Client: Which surface does my nanobody cover on this bacterial DUF2283 domain-containing protein?

Target: MMKVRYNREADIATLELNSKKIDHAQEAQNIIIHFSKDDEPVLLEILNASEFLTGITKATIRSTKEKAVKL

Starting nanobody: QVQLVETGGGLVQAGGSLRLSCAASGNISSIKIMGWFRQAPGKQRELVAAILSGGRTAYADSVKGRFTISRDNTKGSVYLQMNSLKPEDTAVYYCAAGKRGNFSGPWDYWGRGTQVTVSS

Here is the predicted structure of the unmutated complex.
């Protein structure tokens, strides 16, 4: 079962996808994906989460056509 | 088993600087993340700054731009440079380390803490 947590002081959102052991991580800007040894995603951490999620929310409510929103 | 020892705490005037150090000993190869937490009287312990073994850092919003975490991988040491200190930074600062390697924890090892007091 997927679990979601938010640390308000550090503005980090965490999505725990499963309970497997973390072996390595890959980072893209403010997103960190933690993987098992078999390259299965285990946990997602979103830094500066409030800004990131605000951008996604704006995109979902502002357009009937796909349009990039700058974060 | 890992032991963490903090040094560098003390009394400083507002606007001043302090540098905290944390030395890890024992099975330090198992550590994937190190960081600093703080706890003021009557408040919950909160994350201040953390650094992954790969170098990625995270900071509490209240300290961004003022505090810098760094580590010495060869010594198993982590440091917190604290600049532009404010009275609200007054707390016991704890070094912590985790085996899982994510900011959210769990954090498996904790130091005894060092007092930082910032006078107005």
């Amino acid at each position: 079962m997927m679990k979601v947590r938010y640390n308000r002081e550090a503005d980090i959102a965490t999505l725990e996808l499963n309970s497997k052991k973390i072996d390595h991580a890959q980072e893209a800007q403010n997103i960190i994906i933690h993987f098992s040894k078999d390259d299965e995603p285990v946990l997602l951490e979103i830094l500066n989460a409030s800004e990131f999620l605000t951008g996604i929310t704006k995109a979902t409510i502002r357009s009937t056509k796909e349009k990039a929103v700058k974060l | 088993q890992v032991q963490l020892v903090e040094t560098g705490g003390g009394l400083v005037q507002a606007g001043g600087s302090l540098r905290l150090s944390c030395a890890a000993s024992g099975n330090i190869s198992s550590i994937k993340i190190m960081g600093w937490f703080r706890q003021a009287p009557g408040k919950q312990r909160e994350l201040v700054a953390a650094i992954l073994s790969g170098g990625r850092t995270a900071y509490a919003d209240s300290v961004k731009g003022r505090f810098t975490i760094s580590r010495d991988n060869t010594k198993g040491s982590v440091y917190l440079q604290m600049n532009s200190l404010k009275p609200e930074d007054t707390a016991v600062y704890y070094c912590a380390a985790g085996k899982r390697g994510n900011f959210s924890g769990p954090w498996d090892y904790w130091g005894r803490g060092t007092q930082v007091t910032v006078s107005s």

Consultant: Mostly strands and adjoining loops, where hydrophobic side chains lie among charged ones. All structures and outcomes here are computed, not measured. Numbering runs sequentially along each chain, not by an antibody scheme.

Client: What about p.Tyr59Lys + p.Asn102Val? In CDR2, Tyr59 grazes target Ala10; in CDR3, Asn102 rests against target Leu43.

Consultant: Predicted affinity rises, and both changes carry forward. Lys59 still only grazes Ala10, while Val102 meets target His34, Leu43 and Glu45. Valine's broader packing may explain the gain, though neither change is isolated.

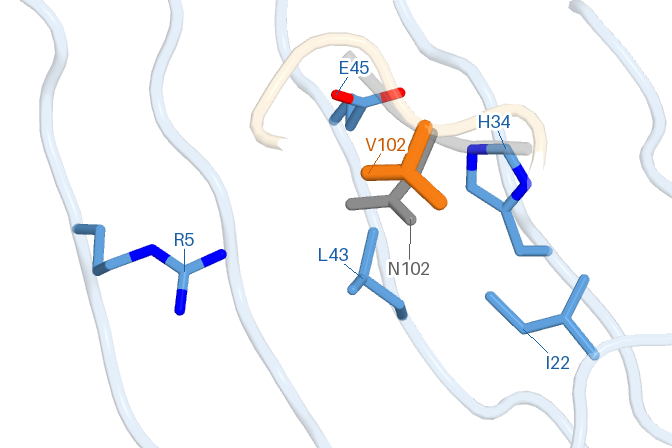
The p.Asn102Val change, old side chain gray and new orange, with target residues including His34, Leu43 and Glu45 in blue. Only one of the repeated predictions is pictured each time, with dashes for its possible hydrogen bonds; only those that persist from model to model count as bonds in the text.

Client: And p.Lys59Phe, at that glancing contact with target Ala10?

Consultant: The prediction is essentially unchanged, so lysine stays. Phenylalanine hardly reaches Ala10 either, suggesting this side chain contributes little.

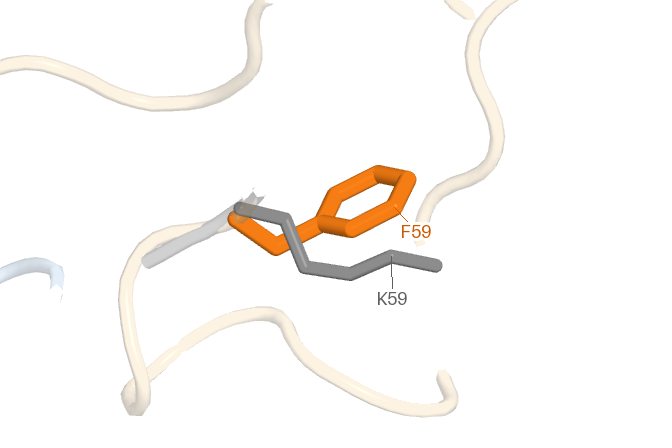
The p.Lys59Phe change, with no target residue close enough to draw.

Client: How about p.Val102Gln + p.Phe103Tyr? Beside Val102's patch, Phe103 contacts target Ile12, Ile32, Glu45 and Leu47, and its backbone hydrogen-bonds to Glu45.

Consultant: A large predicted loss, with no reliable placement of the nanobody. Added polarity may suit this largely hydrophobic patch poorly.

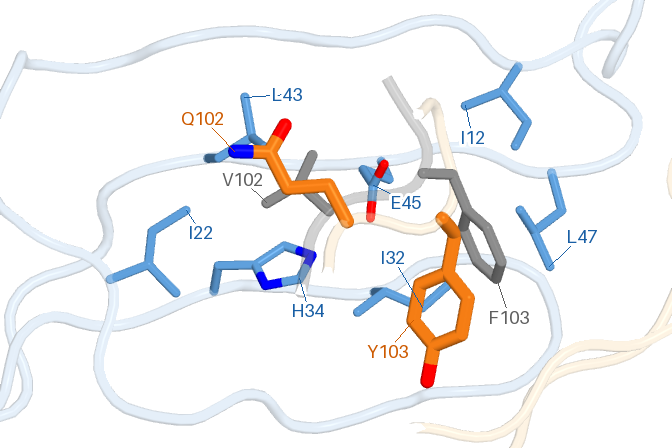
The p.Val102Gln + p.Phe103Tyr changes near target Ile32, His34, Leu43 and Leu47.

Client: What of p.Arg100Met + p.Gly101Gln? In CDR3, Arg100 lies against target Ile22, and Gly101 brushes target His34.

Consultant: The modelled interaction gets much weaker, leaving no trustworthy arrangement to inspect. The loop may need arginine's charge, glycine's flexibility, or both.

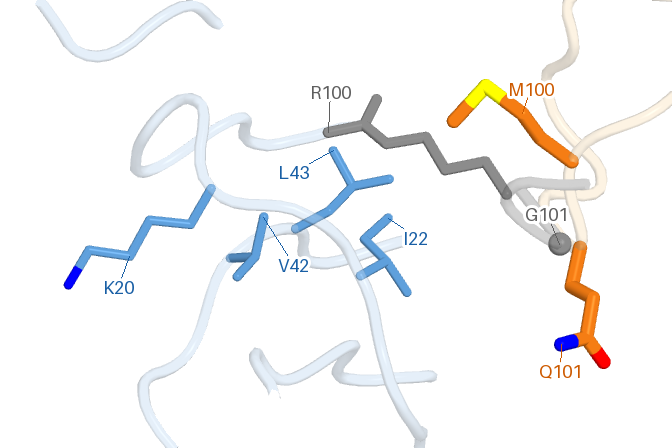
The p.Arg100Met + p.Gly101Gln changes near target Lys20, Ile22, Val42 and Leu43.

Client: And p.Val102Leu + p.Phe103Tyr, where valine meets target His34, Leu43 and Glu45, and phenylalanine reaches Ile12, Ile32, Glu45 and Leu47?

Consultant: Predicted affinity falls sharply. Leu102 keeps valine's partners, but the nanobody shifts and Tyr103 loses target Ile12 and Leu47. The hydroxyl or leucine's extra bulk may spoil the fit.

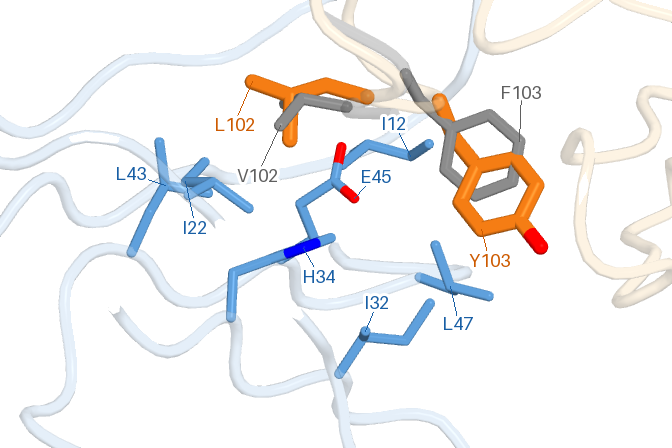
The p.Val102Leu + p.Phe103Tyr changes beside target Ile12, Ile32, Leu43 and Leu47.

Client: Consider p.Leu52Phe + p.Val102Pro. Leu52, in CDR2, skims target Glu27 and Ile32; Val102 sits as before.

Consultant: This mutant shows a large predicted loss and no dependable binding geometry. Proline could distort CDR3, or phenylalanine could crowd the interface.

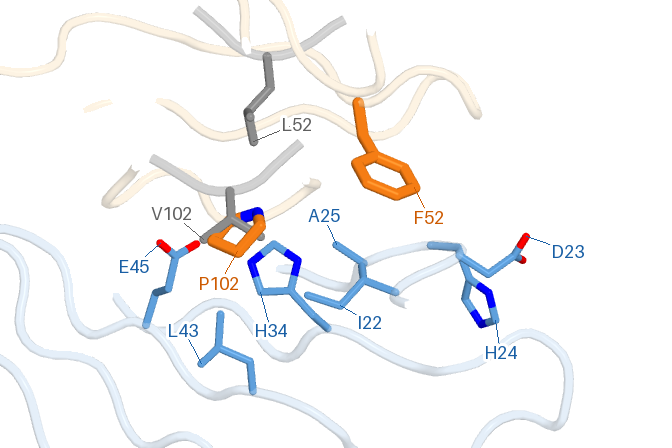
The p.Leu52Phe + p.Val102Pro changes near target Ala25, His34, Leu43 and Glu45.

Client: What does p.Ala58His do? This CDR2 alanine just reaches target Ile12.

Consultant: The modelled interaction gets stronger, making this the best design so far. His58 settles against target Leu47, plausibly filling space alanine leaves empty. The nanobody also shifts: its framework Arg45 forms a salt bridge with target Glu9, and its own Leu47 makes a backbone-to-backbone hydrogen bond with that glutamate. Binder Arg56 lets go of target Gln29 and Leu47, so the effect extends well beyond one side chain.

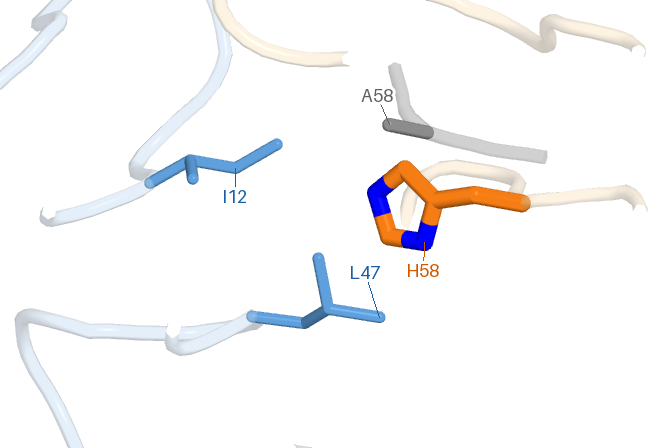
The p.Ala58His change beside target Ile12 and Leu47.

Client: Then p.Val102Tyr + p.Phe103His? Both old residues now lean on target Glu45, and Phe103 also on Ile32.

Consultant: Predicted affinity drops steeply, and no convincing complex emerges. Tyrosine may be too bulky, or histidine too polar.

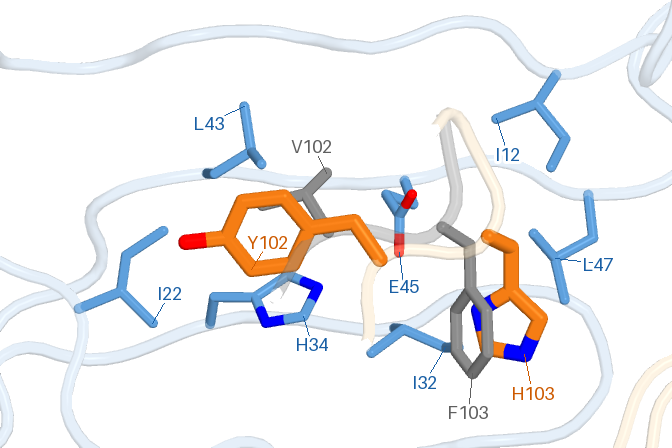
The p.Val102Tyr + p.Phe103His changes near target Ile32, His34, Leu43 and Glu45.

Client: And p.Phe103Gly alone, removing the ring that meets target Ile32 and Glu45?

Consultant: The predicted loss is large, with the nanobody's position uncertain. Glycine could still offer a backbone hydrogen bond, so the ring probably matters by burying hydrophobic surface or steadying the loop.

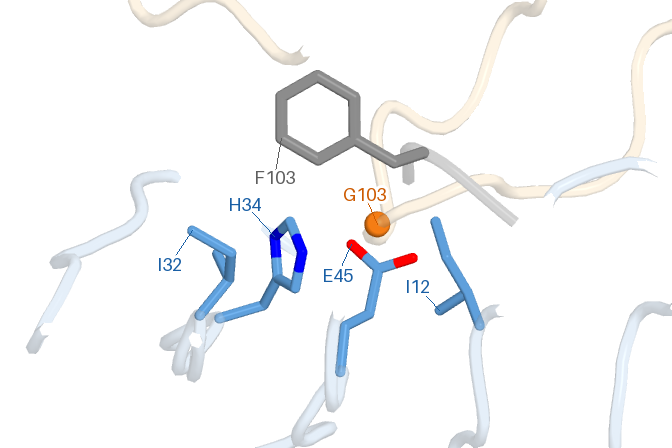
The p.Phe103Gly mutant laid onto the earlier design's pose, with target Ile12, Ile32, His34 and Glu45.

Client: How does p.His58Tyr + p.Val102Ser fare? His58 touches target Leu47, and Val102 target Glu45.

Consultant: The modelled interaction gets weaker. Tyr58 keeps the Leu47 contact and hydrogen-bonds to target Ala10's backbone, while Ser102 hydrogen-bonds to Glu45. Polar groups must shed water to pair up, so these bonds may not repay the loss of valine's packing.

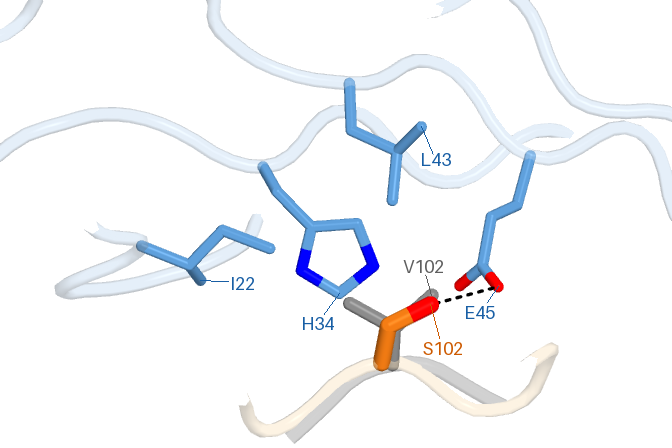
The p.Val102Ser change near target Ile22, His34, Leu43 and Glu45.

Client: What about p.Leu52Met + p.Ser104Glu? Leu52 now has no stable partner. In CDR3, Ser104 touches target Ile12 and hydrogen-bonds to Glu45, while its backbone bonds to Asn7 and Glu45.

Consultant: A predicted gain, and both changes join the best design so far. Glu104 keeps the backbone bonds, forms a salt bridge with target Arg5, hydrogen-bonds to Asn7, and lies along Asn7, Ile12 and Thr14. Met52 merely brushes target His34 and Glu45. Glutamate's reach and charge offer a plausible explanation, but methionine's share cannot be separated.

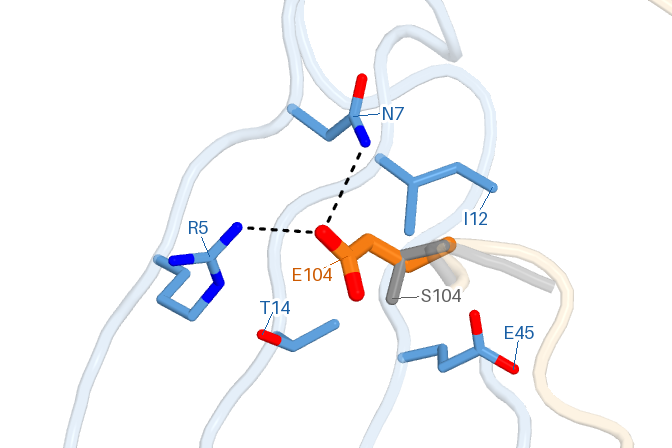
The p.Ser104Glu change among target Arg5, Asn7, Ile12, Thr14 and Glu45.

Client: And p.Phe103Thr + p.Glu104Trp? Phe103 now rests on target Ile32 and Leu47, and Glu104 holds that network around Arg5.

Consultant: Predicted affinity falls a long way, without a credible docked structure. Losing the phenyl ring and the salt-bridging charge together probably undermines CDR3's grip.

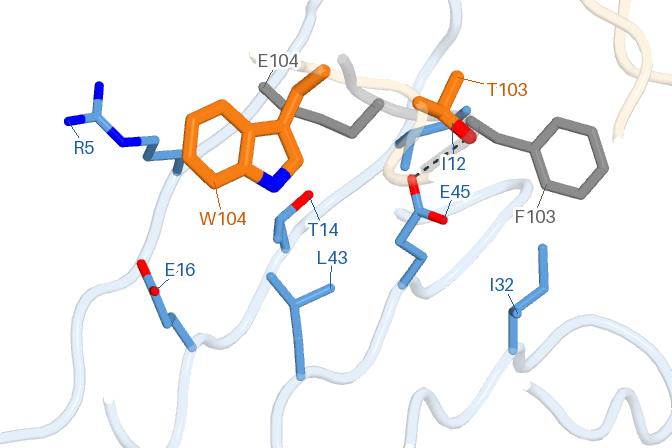
The p.Phe103Thr + p.Glu104Trp changes near target Arg5, Ile12, Ile32 and Glu45.

Client: What happens with p.Met34Val, at a CDR1 residue with no lasting target contact?

Consultant: The modelled interaction holds about level, and methionine stays. Valine finds no steady partner either, which probably explains it.

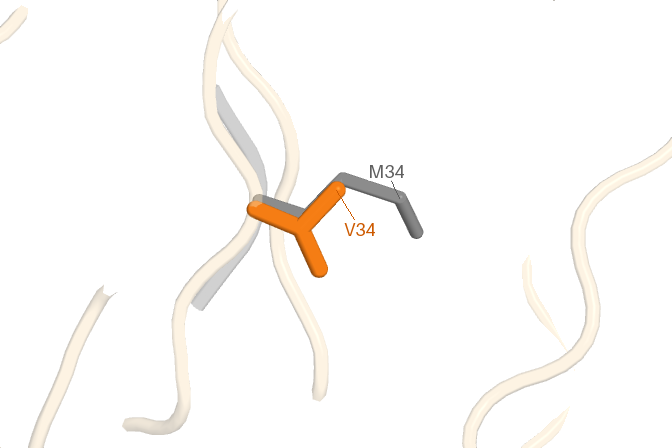
The p.Met34Val change, with no target residue near enough to show.

Client: How about p.His58Ala + p.Val102Leu? His58 contacts target Leu47; Val102 again meets target His34, Leu43 and Glu45.

Consultant: A large predicted loss. Ala58 scarcely reaches Leu47, while Leu102 retains valine's partners. Binder Phe103 also loses target Leu47, and binder Glu104 its side-chain bond to Asn7. Undoing the earlier histidine gain probably contributes, and leucine may unsettle the loop.

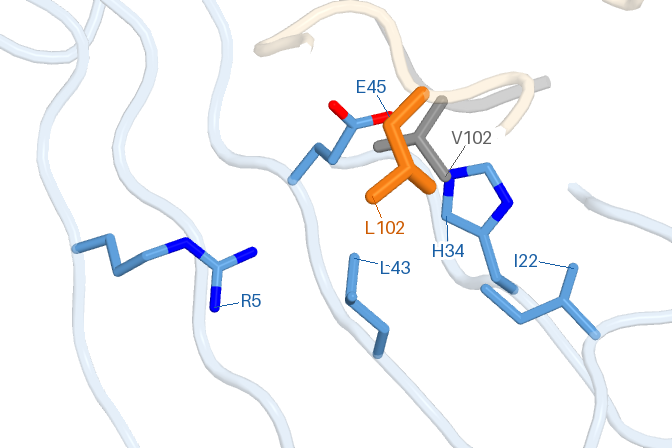
The p.Val102Leu change near target His34, Leu43 and Glu45.

Client: And p.His58Phe + p.Gly101Lys, with histidine against target Leu47 and glycine skimming target His34?

Consultant: The modelled interaction gets far weaker. Phe58 contacts target Ile12 and Leu47, Lys101 grazes Asp23 and His34, and binder Asp61 loses its hydrogen bond and packing with target Asn48. These contacts don't clearly explain so large a drop; lost glycine flexibility is one possibility.

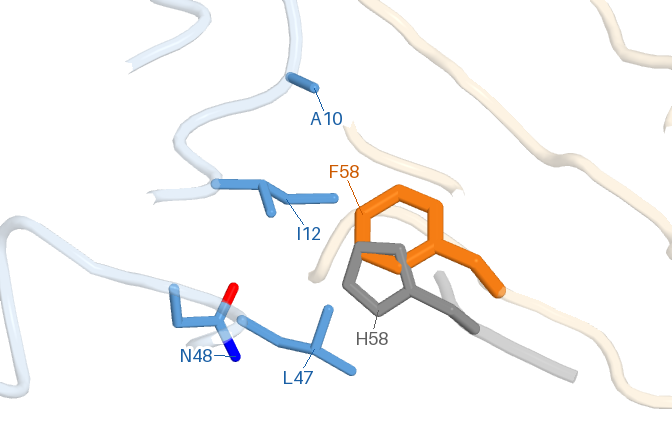
The p.His58Phe change beside target Ala10, Ile12, Leu47 and Asn48.

Client: What of p.Trp107Tyr? This CDR3 tryptophan has no consistent contact with the target.

Consultant: Predicted affinity is about the same, so tryptophan stays. Tyr107 also lacks a stable partner, and new backbone hydrogen bonds from binder Lys59 and Asp61 to target Asn48 bring no evident benefit.

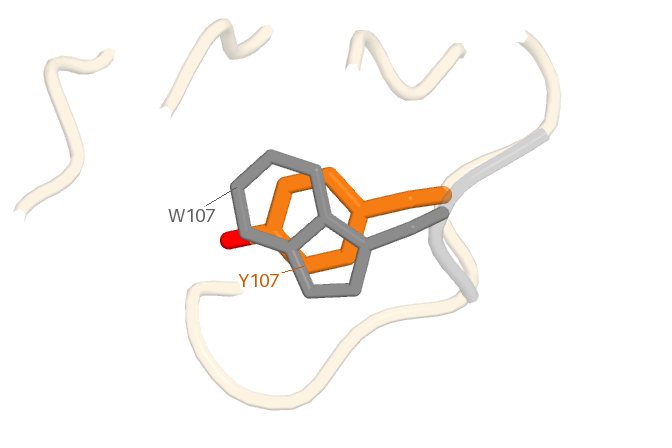
The p.Trp107Tyr change, with no target residue within drawing range.

Client: Which design comes out best overall?

Consultant: The one carrying p.Leu52Met + p.Ala58His + p.Tyr59Lys + p.Asn102Val + p.Ser104Glu. Its predicted affinity is far above the starting nanobody's, and its interface is confidently modelled.

Final nanobody: QVQLVETGGGLVQAGGSLRLSCAASGNISSIKIMGWFRQAPGKQRELVAAIMSGGRTHKADSVKGRFTISRDNTKGSVYLQMNSLKPEDTAVYYCAAGKRGVFEGPWDYWGRGTQVTVSS

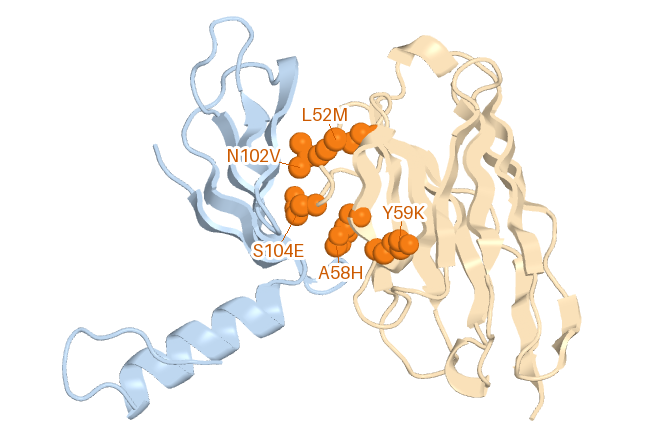
The whole final complex, target pale blue and binder pale orange, with side chains that differ from the start as orange spheres.

Client: So what does this target want from a binder?

Consultant: The predictions favor a CDR3 with compact, hydrophobic Val102 against target His34, Leu43 and Glu45, the ring of Phe103 on target Ile32 and Leu47, and acidic Glu104 reaching target Arg5 and Asn7. In CDR2, they favor histidine over alanine at 58, against target Leu47. Single changes support His58 and Phe103; the evidence for Val102 and Glu104 comes from pairs. Around this core, binder Arg45, Arg56 and Arg100 form salt bridges with target Glu9, Glu27 and Glu16, respectively.

Binder positions 34, 59 and 107 tolerate the substitutions tried. The predictions argue against removing Phe103's ring and, less certainly because the changes are paired, against polar replacements there, bulky, polar or proline residues at 102, and replacing Gly101. Extra hydrogen bonds alone do not guarantee a predicted gain.